Stepwise changes to a minibinder for a Bradyrhizobium DUF6894 protein

The target was a DUF6894 domain-containing protein from Bradyrhizobium, possibly a single domain of it. The site of interest comprised a helical face and a neighbouring stretch of strand and loop.

Target sequence: MTRYHFWIVDHDRALDAIGRPVGDRDQALVHAKRLAIDLAESGQEYLGKGYAVVVLDDAGIEIHRESIDTAEKSG

Starting minibinder, 74 residues: SRLYRLVVTAPAETARQRREARERVRRALDLDPSVQVLARREPGRVVLIFYLDEEEAERARAVRLPYPFRLEEN

The predicted pose of the binder on its target:
């Protein structure tokens, strides 16, 4: 069935794959937020650059995006 | 398919030590090379985050990892 994939992007430019593909849309949204928080907390290499984690379906369509810069807030 | 987050804390002061800690955990769990790992540097240690499927999470519960860890459902 449909699997969701996760990428670190600079606007529309894919930088690297991350996380693990999942088959549930709700789990994918949760995973994307967790990934963005983990990336924001992993050091300075992903902060301040406008990077995001995007969720893609099997057709390569972006269905969700999490900004890394806003994910570092305590929350 | 349920996803799990394995968080491991290992002593490390250098880039080499951080890579060694990561590879010790990867080998201990027999992880597929495609399993993504994040590393967070902290003074004197590295926090490694592995995203595991259910089978890999079961292996993490069964083996004796050489470092303190916690396993969380994502």
């Amino acid at each position: 069935m449909t699997r969701y994939h996760f990428w670190i992007v600079d606007h529309d430019r894919a930088l690297d794959a991350i996380g693990r593909p999942v088959g549930d849309r709700d789990q994918a949204l949760v995973h994307a937020k967790r990934l963005a928080i983990d990336l924001a907390e992993s050091g300075q290499e992903y902060l301040g650059k406008g990077y995001a984690v995007v969720v893609l379906d099997d057709a390569g369509i972006e269905i969700h995006r999490e900004s890394i810069d806003t994910a570092e807030k305590s929350g | 398919s349920r996803l799990y987050r394995l968080v491991v804390t290992a002593p490390a002061e250098t880039a080499r030590q951080r890579r060694e800690a990561r590879e010790r955990v990867r080998r201990a769990l027999d992880l597929d090379p495609s399993v993504q790992v994040l590393a967070r540097r902290e003074p004197g240690r590295v926090v490694l985050i592995f995203y595991l499927d259910e089978e890999e999470a079961e292996r993490a519960r069964a083996v004796r990892l050489p470092y303190p860890f916690r396993l969380e459902e994502n």

Nothing was measured; all structures and binding outcomes were computed. The starting design, which had no reliable modelled position on the target, was the first running best.

Step 1 was Arg5Met/Leu38Tyr/Tyr51Glu, in the binder's first, second and third strands, where no contacts could yet be assigned. If these replacements went ahead, the prediction ran, the running best would remain the better binder. The variant also lacked a dependable placement, so contacts could not explain the loss, and it was dropped.

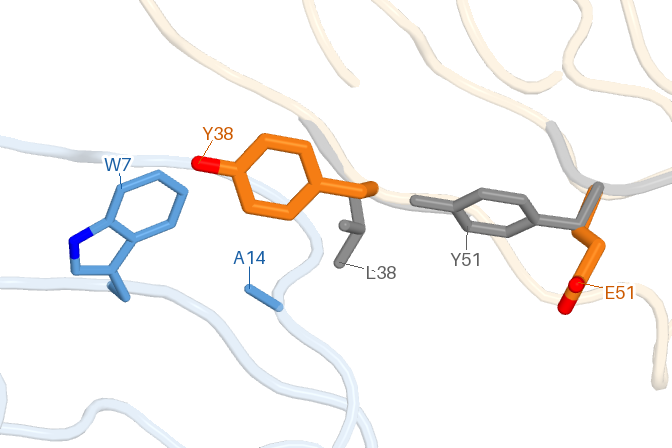
Leu38Tyr/Tyr51Glu near target Trp7 and Ala14, with the old binder laid onto the new pose, old side chains gray, new ones orange and target residues blue. Dashes in these pictures mark polar contacts in a single prediction; the text counts only contacts that most of the models share.

Step 2, Leu3Ile/Tyr51Ala, changed the binder's opening loop and third strand, again with no known partners. The predicted effect on binding, judged against the running best, was a reduction. Neither design docked convincingly, which left the cause open, and the starting sequence stayed.

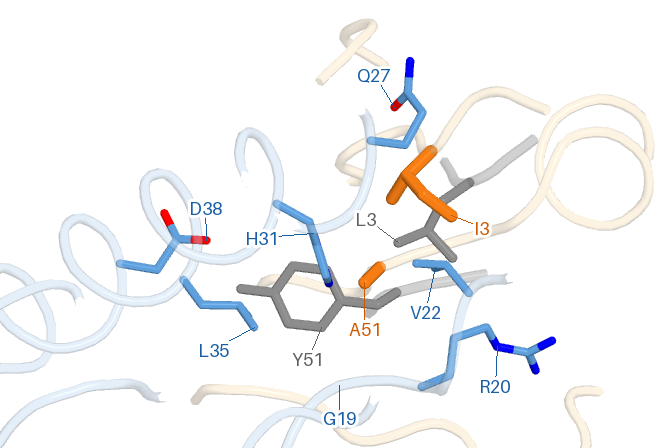
Leu3Ile/Tyr51Ala with target Gly19, Arg20, Val22, Gln27, His31, Leu35 and Asp38.

Step 3, Asp53Leu, replaced an acidic loop residue just past the third strand, its contacts undefined. The variant was expected to associate with the target more readily than the running best, and was kept. A credible complex now appeared, with binder Leu53 against target Arg20. Leucine may have suited the hydrocarbon stem of that arginine better than the short, charged aspartate did.

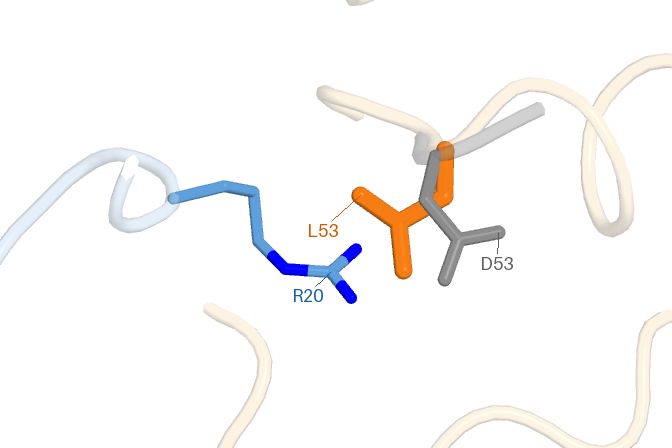
Asp53Leu beside target Arg20.

Step 4 was Leu3Asn, at a loop leucine that rested against target Arg20, Val22 and His31. As I read the prediction, this was a large loss for binding, and leucine stayed. The variant had no reliable placement. A polar amide was probably a poor substitute in a spot lined by a valine, a histidine ring and an arginine stem.

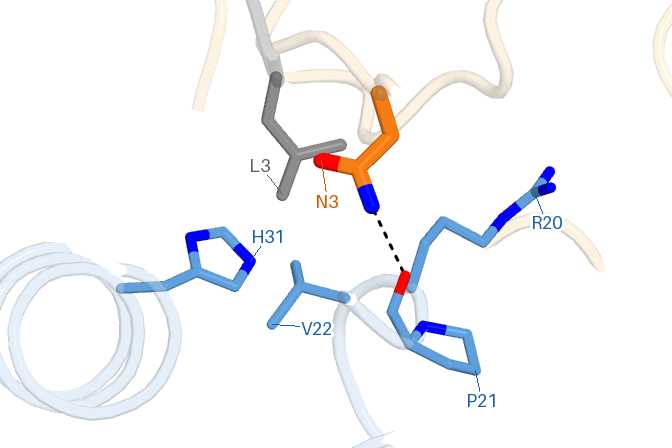
Leu3Asn with target Arg20, Pro21, Val22 and His31.

Step 5, Val35Arg/Gln36Met, lay in the loop before the second strand. The valine touched target Arg20, while the glutamine lay against target Ala17 and Ile18 and hydrogen-bonded to the Ala17 backbone. Introducing the pair sharply lowered predicted affinity, and it was discarded. No trustworthy complex remained. Positive charge beside target Arg20 or loss of the glutamine's amide could each have contributed.

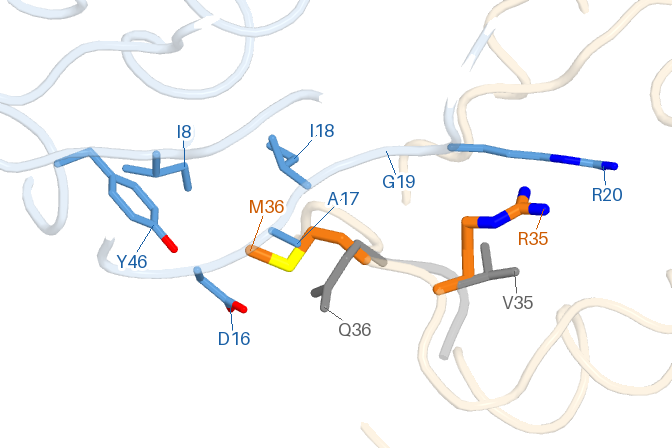
Val35Arg/Gln36Met with target residues including Ala17, Ile18, Gly19 and Arg20.

Step 6, Leu3Glu, returned to the leucine contacting target Arg20, Val22 and His31. Had it gone ahead, the running best would have been much the better binder by prediction, so it was set aside. The variant found no settled position. Although glutamate can pair with arginine, it fared as asparagine had, suggesting that nonpolar packing mattered more here.

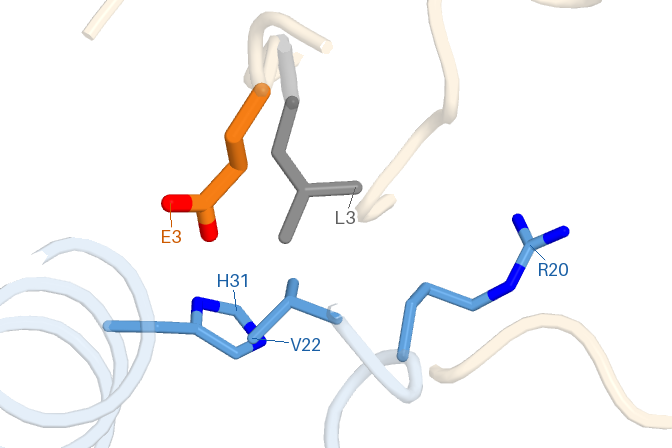
Leu3Glu laid onto the earlier design's pose, with target Arg20, Val22 and His31.

Step 7 was Tyr51Asp. This third-strand tyrosine lay across target His31 and Leu35, hydrogen-bonded to target Asp38, and bonded through its own backbone to target Arg20. The computed effect was a steep reduction in binding, and tyrosine stayed. Docking became uncertain, plausibly because aspartate removed the broad ring and brought negative charge toward target Asp38.

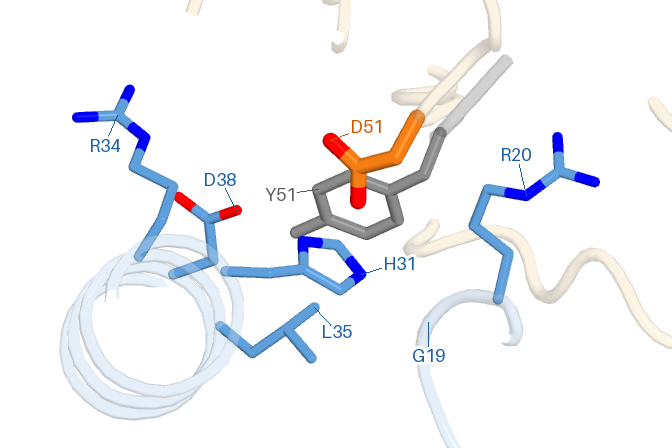
Tyr51Asp with target Gly19, Arg20, His31, Arg34, Leu35 and Asp38.

Step 8 was Val35Ile/Arg41Ile/Leu52Lys. The loop valine leaned on target Arg20, the second-strand arginine grazed target Ser42, and the third-strand leucine just reached target Arg20. The variant was predicted to associate far less readily than the running best and was dropped. With no dependable complex to inspect, I could not pin the loss on any one replacement.

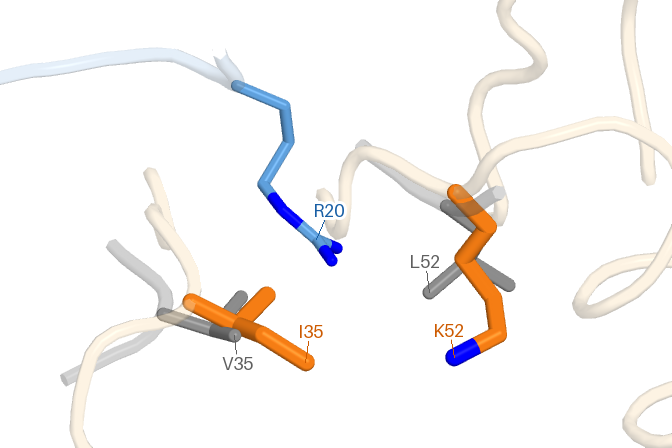
Val35Ile/Leu52Lys laid onto the earlier design's pose, with target Arg20.

Step 9, Asn74Leu, changed the binder's C-terminal residue, which hydrogen-bonded to target His31 and lay against target Arg34. I read the computed result as a gain for binding, and it was carried forward. Leucine gave up the hydrogen bond but kept the arginine contact. An exposed hydrogen bond competes with water, so nonpolar packing may have been worth more.

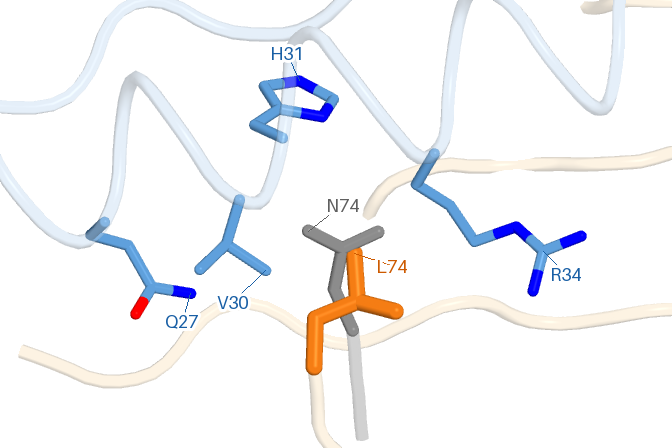
Asn74Leu with target Gln27, Val30, His31 and Arg34.

Step 10, Val7Ala/Phe50Ala, shortened side chains in the first and third strands, neither in sustained contact with the target. Introducing them greatly raised predicted affinity, giving a new running best. The alanines made no lasting contact either, but interactions around target Arg34 shifted. Binder Tyr51 now lay against it and hydrogen-bonded to its backbone, binder Glu72 formed a salt bridge with it, and binder Arg5 stopped packing against it. The benefit was presumably indirect, perhaps a change in how the sheet sat, and neither alanine could be credited alone.

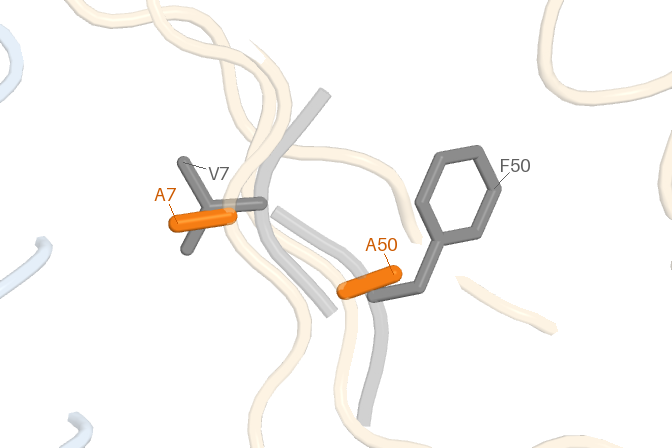
Val7Ala/Phe50Ala, with no target residue near enough to draw.

Step 11 was Arg5Gln/Ala39Gln/Tyr51Trp. The arginine formed a salt bridge with target Asp38 while sitting near the like-charged target Arg34, and the second-strand alanine brushed target Ser42. The tyrosine engaged target Arg20, His31, Arg34, Leu35 and Asp38. Against the running best, the modelled effect was a large reduction in binding, and the set was rejected. No clear binding mode survived. The lost salt bridge and a bulkier ring without a hydroxyl were both plausible causes.

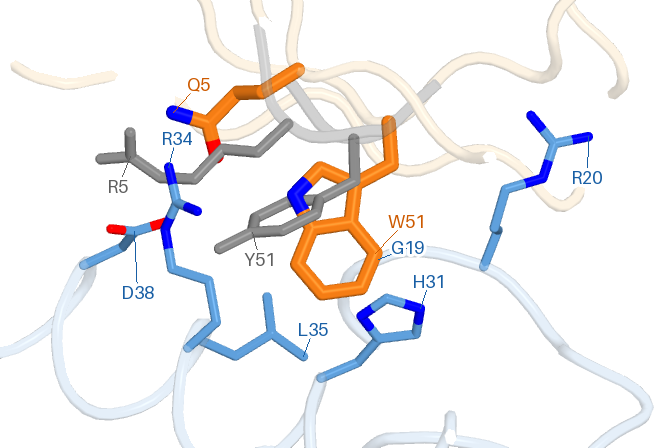
Arg5Gln/Tyr51Trp with target Gly19, Arg20, His31, Arg34, Leu35 and Asp38.

Step 12, Arg5Ser/Gln36Met/Tyr51His, altered the same arginine and tyrosine, plus the loop glutamine that touched target Ile18 and hydrogen-bonded to the backbone of target Ala17 and Gly19. The variant was expected to associate much less readily and was not kept. It could not be placed reliably, perhaps because polar links to the target's helix and strand were disturbed together.

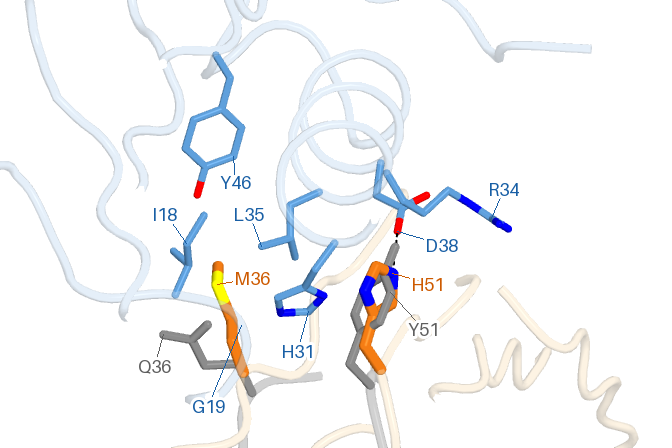
Gln36Met/Tyr51His with target residues including Ile18, Gly19, His31, Arg34, Leu35 and Asp38.

Step 13 was Leu38Tyr/Tyr51Gln/Leu74Phe. Binder Leu38 met target Leu39, the tyrosine held its place on the target helix, and binder Leu74 covered target Val30, His31 and Arg34. To my eye the prediction was a heavy loss for binding, so the running best stood. The variant's position was unresolved. Crowding by the new rings or removal of the old one might have been responsible.

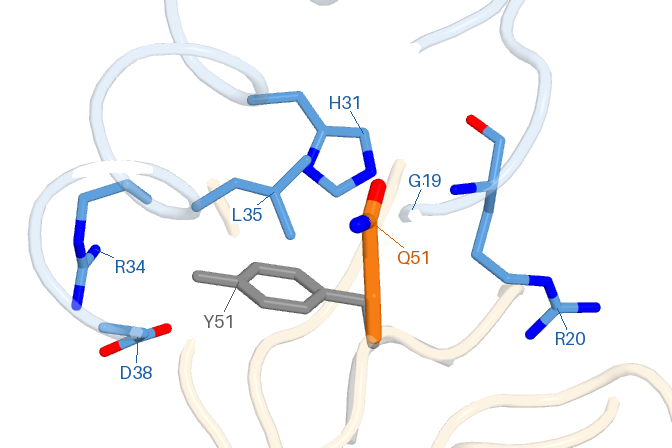
Tyr51Gln laid onto the earlier design's pose, with target Gly19, Arg20, His31, Arg34, Leu35 and Asp38.

Step 14 was Ala28Leu/Leu53Lys/Glu54Asp. The loop leucine rested on target Arg20, while the alanine and glutamate, in the binder's first and second helices, had no persistent target partners. Introducing these replacements raised predicted affinity, and all were carried forward. Binder Lys53 still lay against target Arg20 and added a hydrogen bond to target Gln27, as a long hydrocarbon stem with a polar tip can.

Elsewhere, binder Leu3 reached target Gln27, binder Ser34 reached target Pro21, and binder Gln36 paired backbone to backbone with target Gly19. Hydrogen bonds from binder Gln36 to target Ala17 and from binder Tyr51 to target Arg20 disappeared, as did packing of binder Arg40 against target Glu41. The lysine offered a possible explanation, but its share was not isolated.

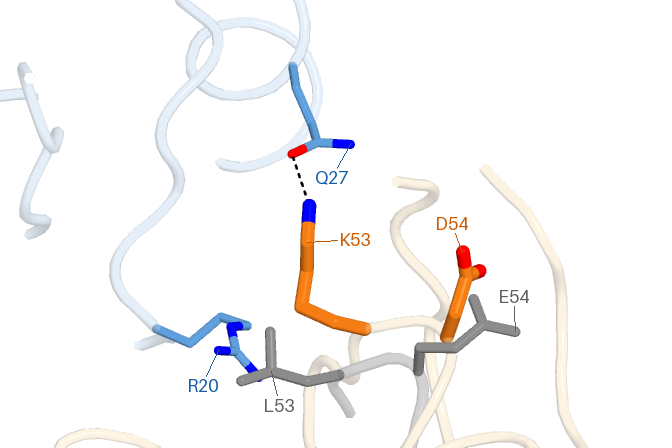
Leu53Lys/Glu54Asp with target Arg20 and Gln27.

Step 15 made Tyr51Gln alone. The tyrosine sat among target Arg20, His31, Arg34 and Leu35 and hydrogen-bonded to target Asp38. If this went ahead, the running best was predicted to be by far the better binder, so it was dropped. No reliable complex emerged. Glutamine can hydrogen-bond too, which suggested that the ring's surface and reach were also needed.

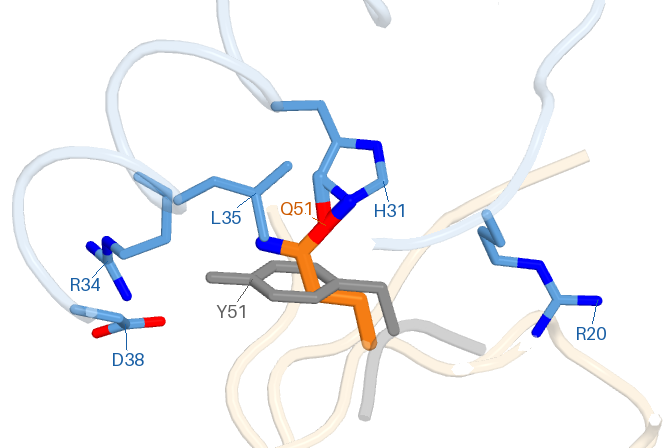
Tyr51Gln with target Arg20, His31, Arg34, Leu35 and Asp38.

Step 16, Tyr51Val/Lys53Arg, changed that tyrosine and the loop lysine contacting target Arg20 and Gln27. The expected effect on binding was a large reduction, and neither was kept. Placement was again uncertain. Valine, though nonpolar, was probably too short and lacked a hydroxyl, but a contribution from the new arginine could not be excluded.

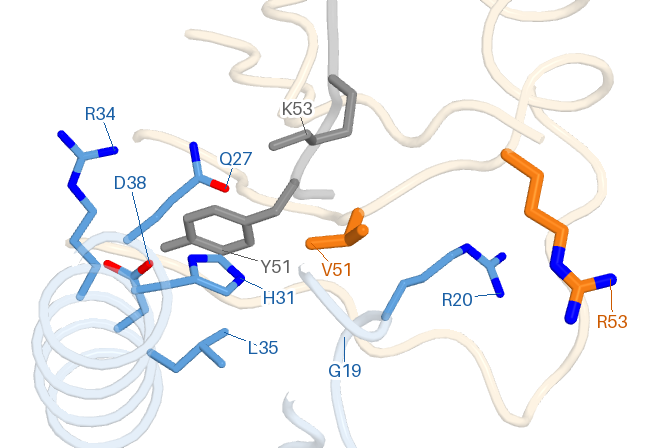
Tyr51Val/Lys53Arg with target Gly19, Arg20, Gln27, His31, Arg34, Leu35 and Asp38.

Step 17 was Leu74Tyr, at the terminal leucine lying against target Arg34. The variant was modelled to associate less readily than the running best, and leucine stayed. Tyrosine touched target Val30 and Arg34 and hydrogen-bonded to target His31, and binder Arg5 and Tyr51 gained some packing. However, binder Leu3 lost target Arg20 and His31, and binder Leu38 lost target Asp38. Accommodating the ring may have cost more elsewhere than it earned locally.

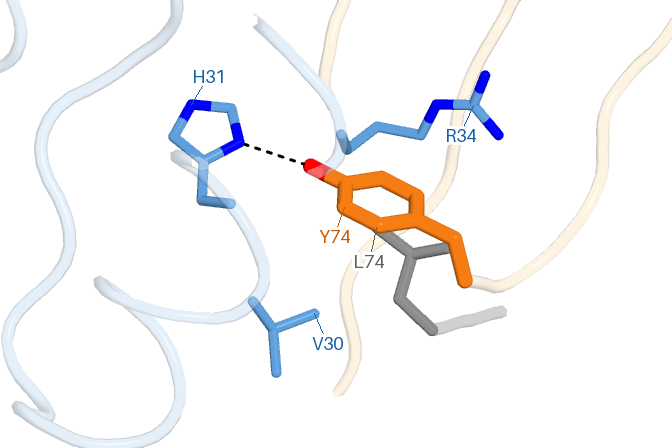
Leu74Tyr with target Val30, His31 and Arg34.

Step 18, Arg5Glu, reversed the charge of the first-strand residue that paired with target Asp38 next to target Arg34. Introducing it greatly lowered predicted affinity, and it was rejected. Glutamate lay against target Arg34 and formed a salt bridge with it, but now faced like charge at target Asp38. The binder loop also shifted: Ser34 and Val35 lost their packing, and Gln36 traded its backbone pairing for other hydrogen bonds to target Ala17 and Gly19. The two salt bridges were apparently not interchangeable.

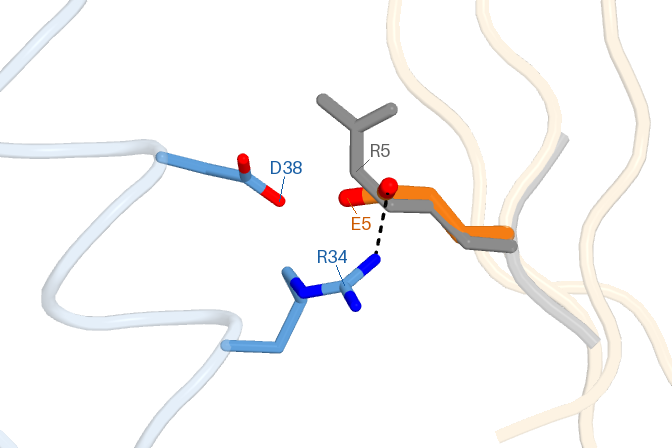
Arg5Glu with target Arg34 and Asp38.

The best design overall came from step 14 and differed from the start by Val7Ala/Ala28Leu/Phe50Ala/Asp53Lys/Glu54Asp/Asn74Leu. It was predicted to bind far better than the start, through a confidently modelled interface.

Final sequence: SRLYRLAVTAPAETARQRREARERVRRLLDLDPSVQVLARREPGRVVLIAYLKDEEAERARAVRLPYPFRLEEL

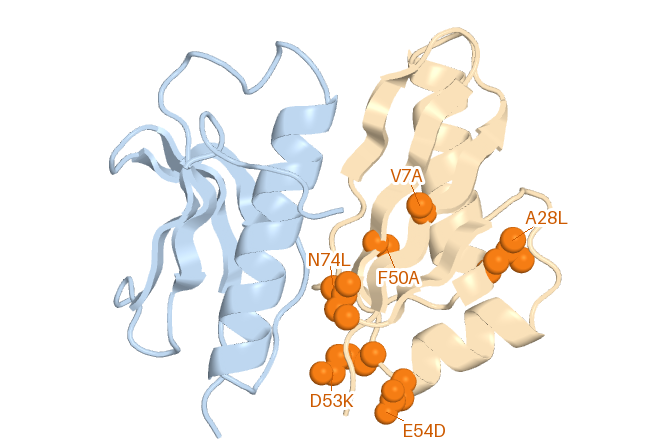
The whole final complex, with the target pale blue, the binder pale orange and side chains that differ from the start as orange spheres.

The predictions favored a binder that spanned the target's helix and the loop around its Arg20. Binder Tyr51 was central, with its ring among target Arg20, His31, Arg34 and Leu35 and a hydrogen bond to target Asp38. They also favored leucine at binder positions 3 and 74, arginine at 5 facing target Asp38, and a hydrocarbon stretch at 53, from leucine or lysine, against target Arg20. Alanines at binder positions 7 and 50 helped as a pair, from outside the interface. In the final model, binder Gln36 paired with the backbone of target Gly19, binder Leu38 and Ile49 lay on the helix, and binder Arg40, Glu56 and Glu72 formed salt bridges with target Glu41, Arg20 and Arg34 respectively, though none of these was tested alone.

The predictions argued against asparagine or glutamate at binder position 3, negative charge at 5, and asparagine or tyrosine at 74, despite their hydrogen bonds to target His31. Above all they argued against replacing binder Tyr51, since every variant that did so, alone or in combination, was expected to bind less well.